The starting design was a 94-residue helical minibinder directed at a DUF2442 domain-containing protein from Bacteroidales. All structures and outcomes described here were computed, and none was measured in an experiment.

Target sequence: MTEDIDLICVTGVEYVKGYTMRLEFSNGKVKLVNFLPLLKGKLFEPLKDLRNFVQFGLTHWALEWYNGADFAPDYLYRNGVEA

Starting binder sequence: QSPLEIFEELKDKVIEASDEKTSKIAKKKFEEIKDLVKEIESKSEEAKKHVKFVLKTIFERFMEAKENGEVDVEKIIKDMEVRFKYYNKYLEQN

In silico complex, binder last:
């Protein structure tokens, strides 16, 4: 039972290239996520510049960028493809 | 204050907050990250400024967590590792 996606966390991240990252989740799954189509809104607009996009970290088991932008882990889980 | 001076102060405070088992792991991780910091900051003034910004941010978050009794050393190290590793990977590709 994989089970409670609402409690899922991002436990690992690997920058692949461009706007694509490989994410590990707390349920053991690994997903590839292309962030470019997801970068919508004022807080995410600066991240369309790759120099800004690469300034991310793994804060509180969620992906976060230098300017405070983040995505809910369950959102990334649903938007990723199996790696 | 240089990025490496901030790094060393952060390392000392994080190790102080760690139990014996975590401290051993943290020390090894900090040495790996130190090499990464040196590599990044040698590439440009822009990269050096970014390293300094990241270290100051993590330092402030660590101090806040310590004040609240909520320090998680593994999370702090993982966050720092991610920020520097993949910034450096981008620089190598571009």
């Amino acid at each position: 039972m994989t089970e409670d996606i609402d409690l899922i966390c991002v436990t690992g991240v690997e920058y692949v290239k461009g706007y694509t990252m490989r994410l590990e989740f707390s349920n053991g799954k690994v997903k590839l996520v292309n962030f470019l189509p997801l970068l919508k809104g004022k807080l995410f607009e600066p991240l369309k510049d790759l120099r800004n996009f690469v300034q991310f970290g793994l804060t509180h088991w969620a992906l976060e960028w230098y300017n405070g932008a983040d995505f809910a882990p369950d959102y990334l889980y649903r938007n990723g493809v199996e790696a | 204050q240089s990025p490496l001076e901030i790094f060393e102060e952060l390392k000392d405070k994080v190790i102080e907050a760690s139990d014996e088992k975590t401290s051993k792991i943290a020390k090894k991780k900090f040495e790996e990250i130190k090499d990464l910091v040196k590599e990044i900051e040698s590439k440009s003034e822009e990269a050096k400024k970014h390293v300094k910004f990241v270290l100051k941010t993590i330092f402030e978050r660590f101090m806040e967590a310590k004040e609240n009794g909520e320090v998680d050393v593994e999370k702090i190290i993982k966050d720092m590792e991610v920020r520097f590793k993949y910034y450096n990977k981008y620089l190598e590709q571009n």

The binder lay against the target mainly through helix 4, which ran from K75, beside target W61, across the target's F56 to T59 strand, to Y90, beside target L50, R51 and V54. From helix 3, binder H50 reached target Q55, and binder R61 reached target T59 and E64. All mutations were made in the binder.

## Candidate 1: K75A

K75, which rested on target W61, was shortened to alanine. The candidate ranked higher than the start and became the running best. A75 still touched W61, and binder D72, E74 and K78 now met that ring too, although D79 lost its hydrogen bond to target T59 and Y90 its contact with target L50. Removing the long lysine probably let the tryptophan settle closer to the helix.

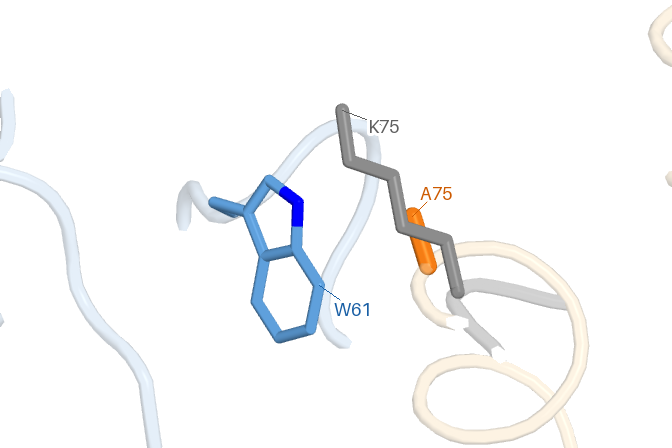
K75A beside target W61, with the old side chain in gray, the new one in orange and target residues in blue. Here and below, any dashes link polar atoms that lie close in one sampled model; the text counts only contacts that most of the models share.

## Candidate 2: K89E

K89E reversed the charge of a helix 4 residue that had no stable target contact in the running best. Predicted binding was far weaker, and the binder could not be placed with confidence. Lost contacts did not explain this, though repulsion from nearby target E14 may have contributed.

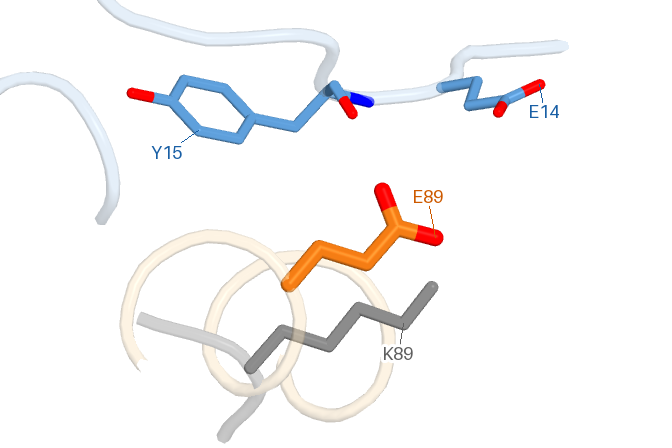
K89E with target E14 and Y15.

## Candidate 3: Y87K

Lysine replaced Y87, a helix 4 residue lying against target Q55. This candidate ranked far below the running best and had no reliable pose. A flexible, charged side chain was probably a poor substitute for the broad packing surface of the ring.

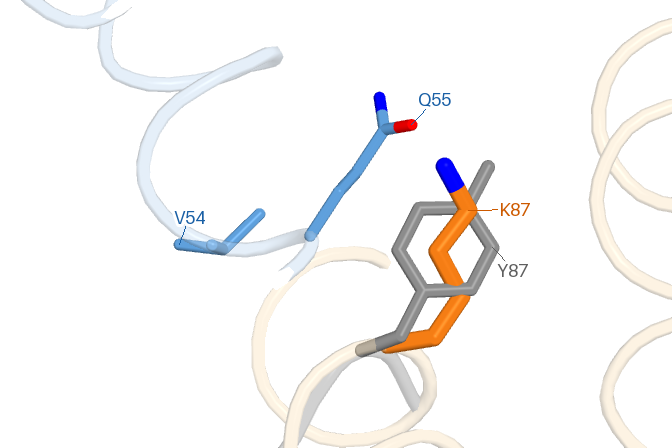
Y87K laid onto the earlier design's pose, with target V54 and Q55.

## Candidate 4: V82F

V82, in the middle of helix 4, sat against target F56, G57 and L58 and was enlarged to phenylalanine. The mutation was predicted to be severely damaging, and no dependable binding arrangement emerged. The helix probably passed too close to the strand here to admit an aromatic ring.

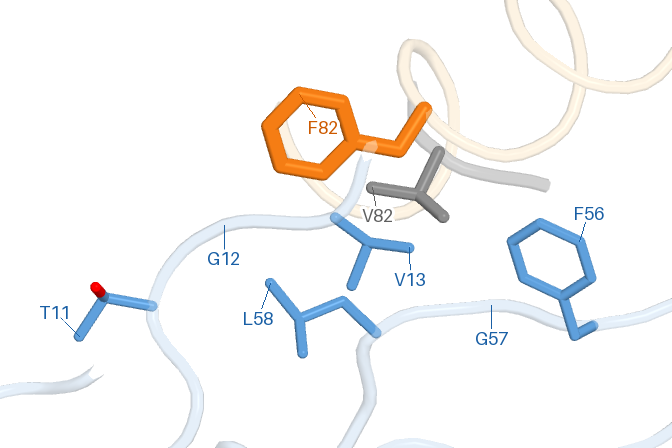
V82F with target T11 to V13 and F56 to L58.

## Candidate 5: R83S

Serine replaced R83 of helix 4, which lay across target F56 and G57, hydrogen-bonded to T59 and formed a salt bridge with E64. The candidate was predicted to bind far more weakly. Its position on the target was uncertain, plausibly because serine offered neither the reach nor the positive charge of arginine.

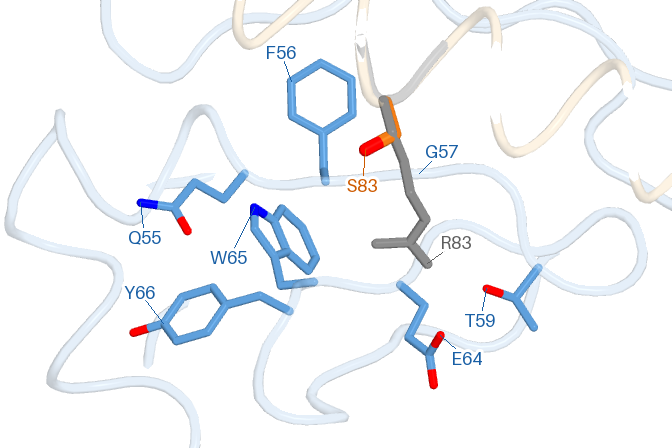
R83S overlaid on the earlier pose, with target F56, G57, T59 and E64.

## Candidate 6: D79M

D79, on helix 4, touched target L58 and hydrogen-bonded to its backbone. With methionine in its place, the design ranked far lower and could not be reliably positioned. The likely cause was the loss of a compact carboxylate suited to meeting a backbone amide.

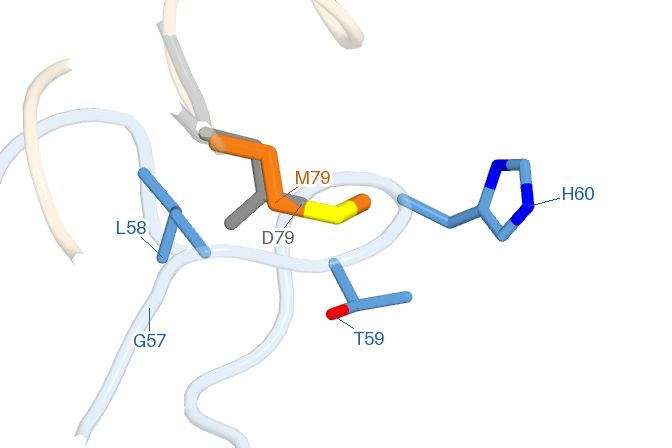
D79M overlaid on the earlier pose, with target G57 to H60.

## Candidate 7: R83L

R83L put leucine where arginine had covered target F56 and G57 and made polar contacts with T59 and E64. Predicted binding fell sharply, leaving no well-defined complex. Hydrophobic bulk alone apparently could not replace a side chain that combined packing with a charged tip.

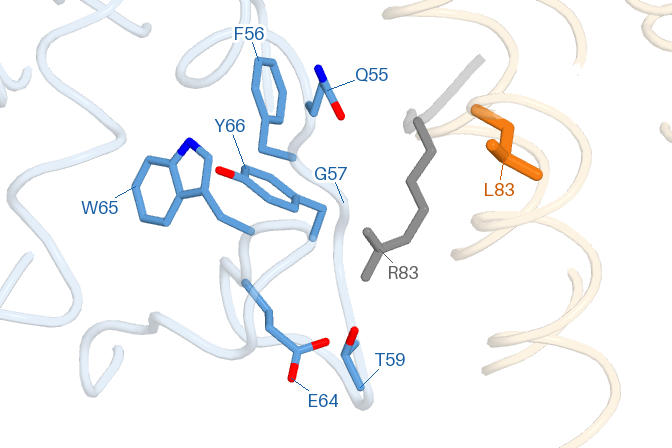
R83L on the earlier pose, near target F56, G57, T59 and E64.

## Candidate 8: D79R

Arginine was substituted for D79, the partner of the target L58 backbone. The result ranked far lower than the running best, and its pose was unreliable. Arginine is much longer and its side chain donates hydrogen bonds, so it probably did not suit a place held by a short acceptor.

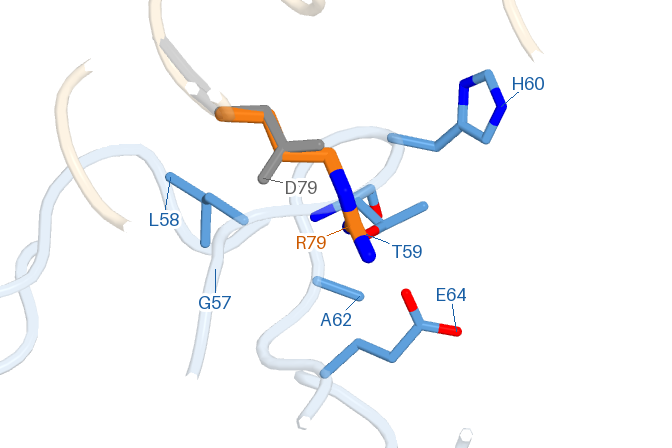
D79R on the earlier pose, near target G57 to H60, A62 and E64.

## Candidate 9: R83I

R83, with its contacts to target F56, G57, T59 and E64, was changed to isoleucine. This was predicted to be highly damaging, and no trustworthy placement was found. As with serine and leucine, the shorter, uncharged side chain presumably could not span the strand to reach T59 and E64.

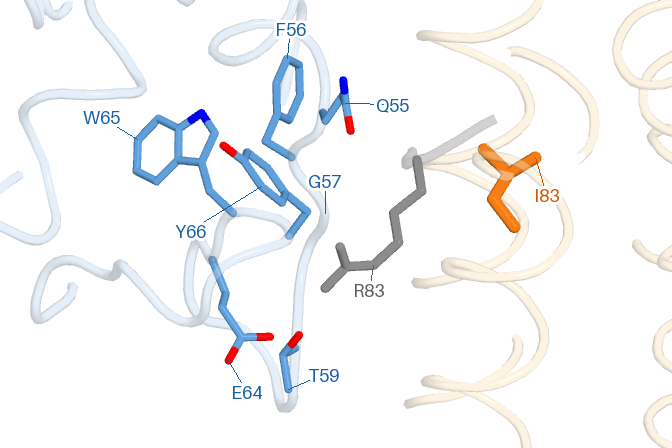
R83I laid onto the earlier pose, with target F56, G57, T59 and E64.

## Candidate 10: Y86G

Y86G removed a helix 4 side chain that lay against target V13, E14, Y15 and F56 and hydrogen-bonded to the V13 backbone. The candidate ranked far higher and became the running best, now carrying K75A and Y86G.

G86 only grazed target Y15 and F56. Elsewhere, binder F53 gained contact with target Y66, and binder K89 with target Y15. Binder R61 left target T59 and E64 for the L58 backbone, and binder H50 lost its hydrogen bond to target Q55. Glycine usually destabilizes a helix, so the gain suggested that the bulky tyrosine, despite its contacts, had kept the binder from seating well.

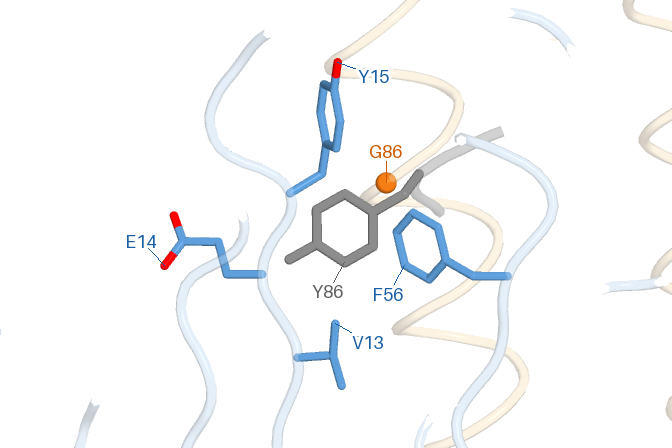
Y86G with target V13, E14, Y15 and F56.

## Candidate 11: D72H

Histidine replaced D72, a loop residue that only brushed target W61. The mutation was predicted to be tolerated, with about the same rank, and was not carried forward. H72 made no persistent target contact, consistent with a peripheral position that contributed little.

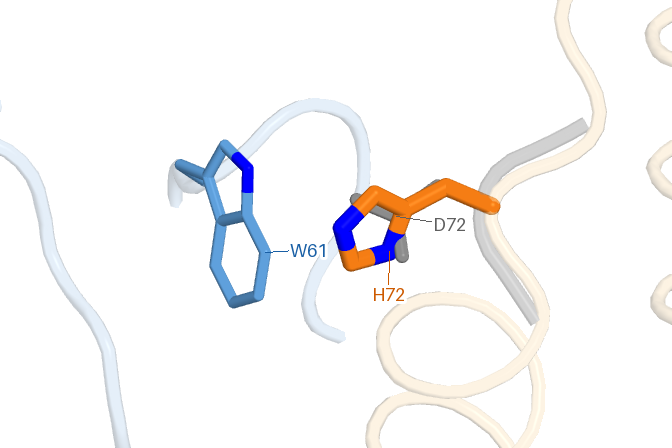
D72H near target W61.

## Candidate 12: Y90F

Y90F removed the hydroxyl from a ring near the end of helix 4 that nestled among target Y15, L50 and V54. Predicted binding was essentially unchanged, and the running best kept tyrosine. F90 retained those contacts and also touched target R51, suggesting that the ring mattered more than its hydroxyl.

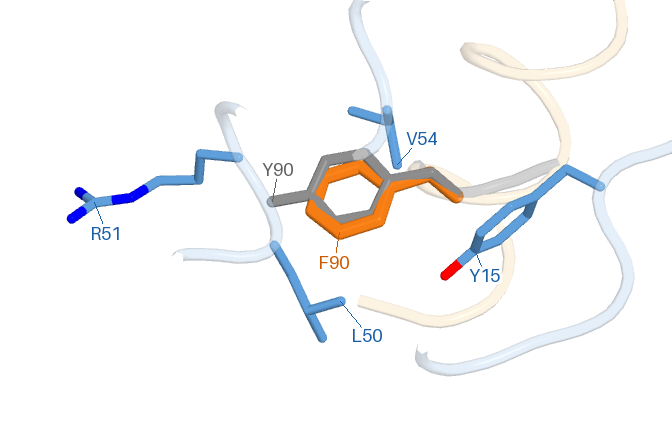
Y90F with target Y15, L50, R51 and V54.

## Candidate 13: Y87D

Y87, now resting on target V54, was changed to aspartate. The design was predicted to bind much more weakly, and its placement became uncertain. Because both lysine and aspartate fared poorly here, loss of the ring was a likelier cause than the sign of the charge.

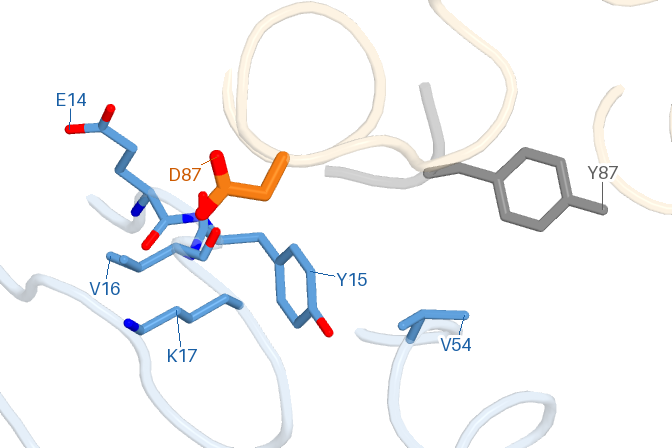
Y87D overlaid on the earlier pose, with target E14 to K17 and V54.

## Candidate 14: D79M

D79M was tried again, now alongside Y86G, where D79 still touched target L58 and bonded to its backbone. It ranked far below the running best, with no credible pose. The preference for aspartate had apparently survived the rearrangement of the interface.

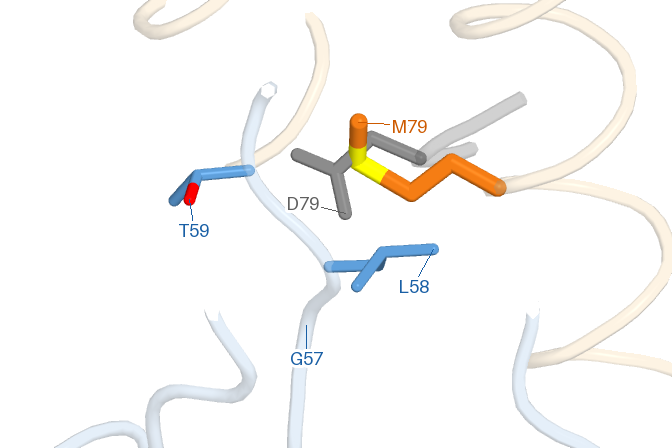
D79M with target G57, L58 and T59.

## Candidate 15: D79S

D79S placed a small, neutral polar residue where aspartate had met target L58 and its backbone. Predicted binding was far weaker. S79 kept the backbone hydrogen bond but no longer packed against L58. Binder R61 moved from that backbone to target T59 and E64, while binder R83 gained a salt bridge to E64 and lost contact with target F56. A hydrogen bond alone thus seemed insufficient, and the shape or charge of aspartate probably mattered too.

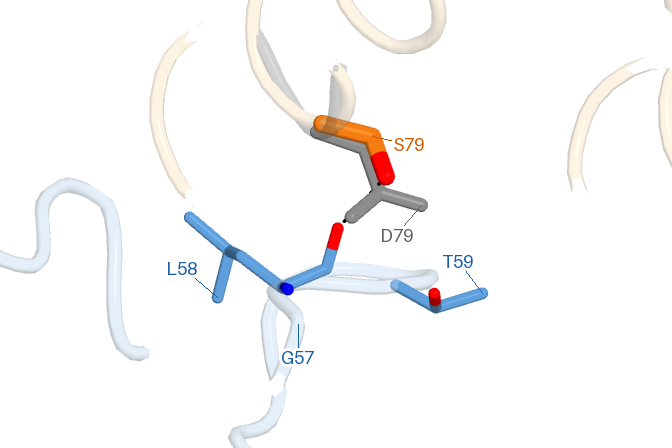
D79S with target G57, L58 and T59.

## Candidate 16: R83T

Threonine replaced R83, which in the running best lay on target F56 and G57 without its earlier polar contacts. The candidate ranked lower and was not kept. T83 hydrogen-bonded to the target F56 backbone in place of that packing. Binder F53 lost target Y66, binder R61 shifted from the target L58 backbone to T59 and E64, and binder D72 bonded to target W61.

The new polar contacts apparently did not repay the lost packing. The penalty was milder than for the other R83 mutations, but the background also differed, so threonine could not be credited with the difference.

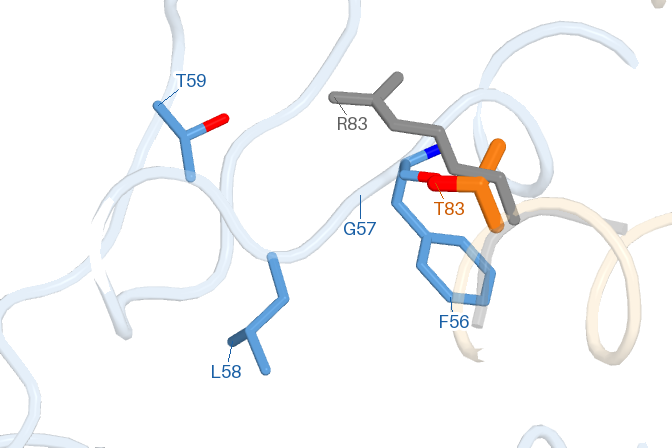
R83T with target F56 to T59.

## Final design and target preferences

The best design overall was candidate 10, carrying K75A and Y86G. It ranked far higher than the start, and its interface was predicted with confidence.

Final binder sequence: QSPLEIFEELKDKVIEASDEKTSKIAKKKFEEIKDLVKEIESKSEEAKKHVKFVLKTIFERFMEAKENGEVDVEAIIKDMEVRFKGYNKYLEQN

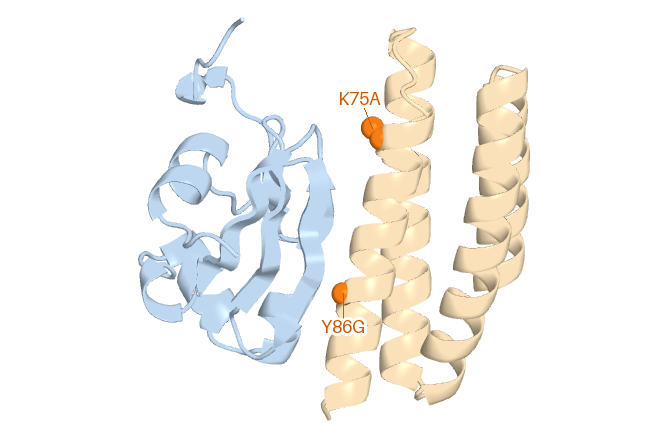
The whole final complex, with the target in pale blue, the binder in pale orange and the changes from the start, K75A and Y86G, as orange spheres.

The predictions favored a helix seated closely on the target's F56 to L58 stretch. At its center, the binder needed aspartate at 79 for the target L58 backbone, a compact side chain such as valine at 82, and the long arginine at 83 across target F56 and G57. Further along, tyrosine was favored at binder 87, against target V54, and either tyrosine or phenylalanine served at 90, among target Y15, L50 and V54. Binder H50, F53, R61 and Q93 added contacts but were never varied.

Small residues were favored at binder 75, facing target W61, and at 86, facing target Y15 and F56, although only alanine and glycine, respectively, were tried. The changes to avoid, by these predictions, were aromatic bulk at 82, a charged residue at 87, glutamate in place of K89, and any of the tested replacements of D79 or R83.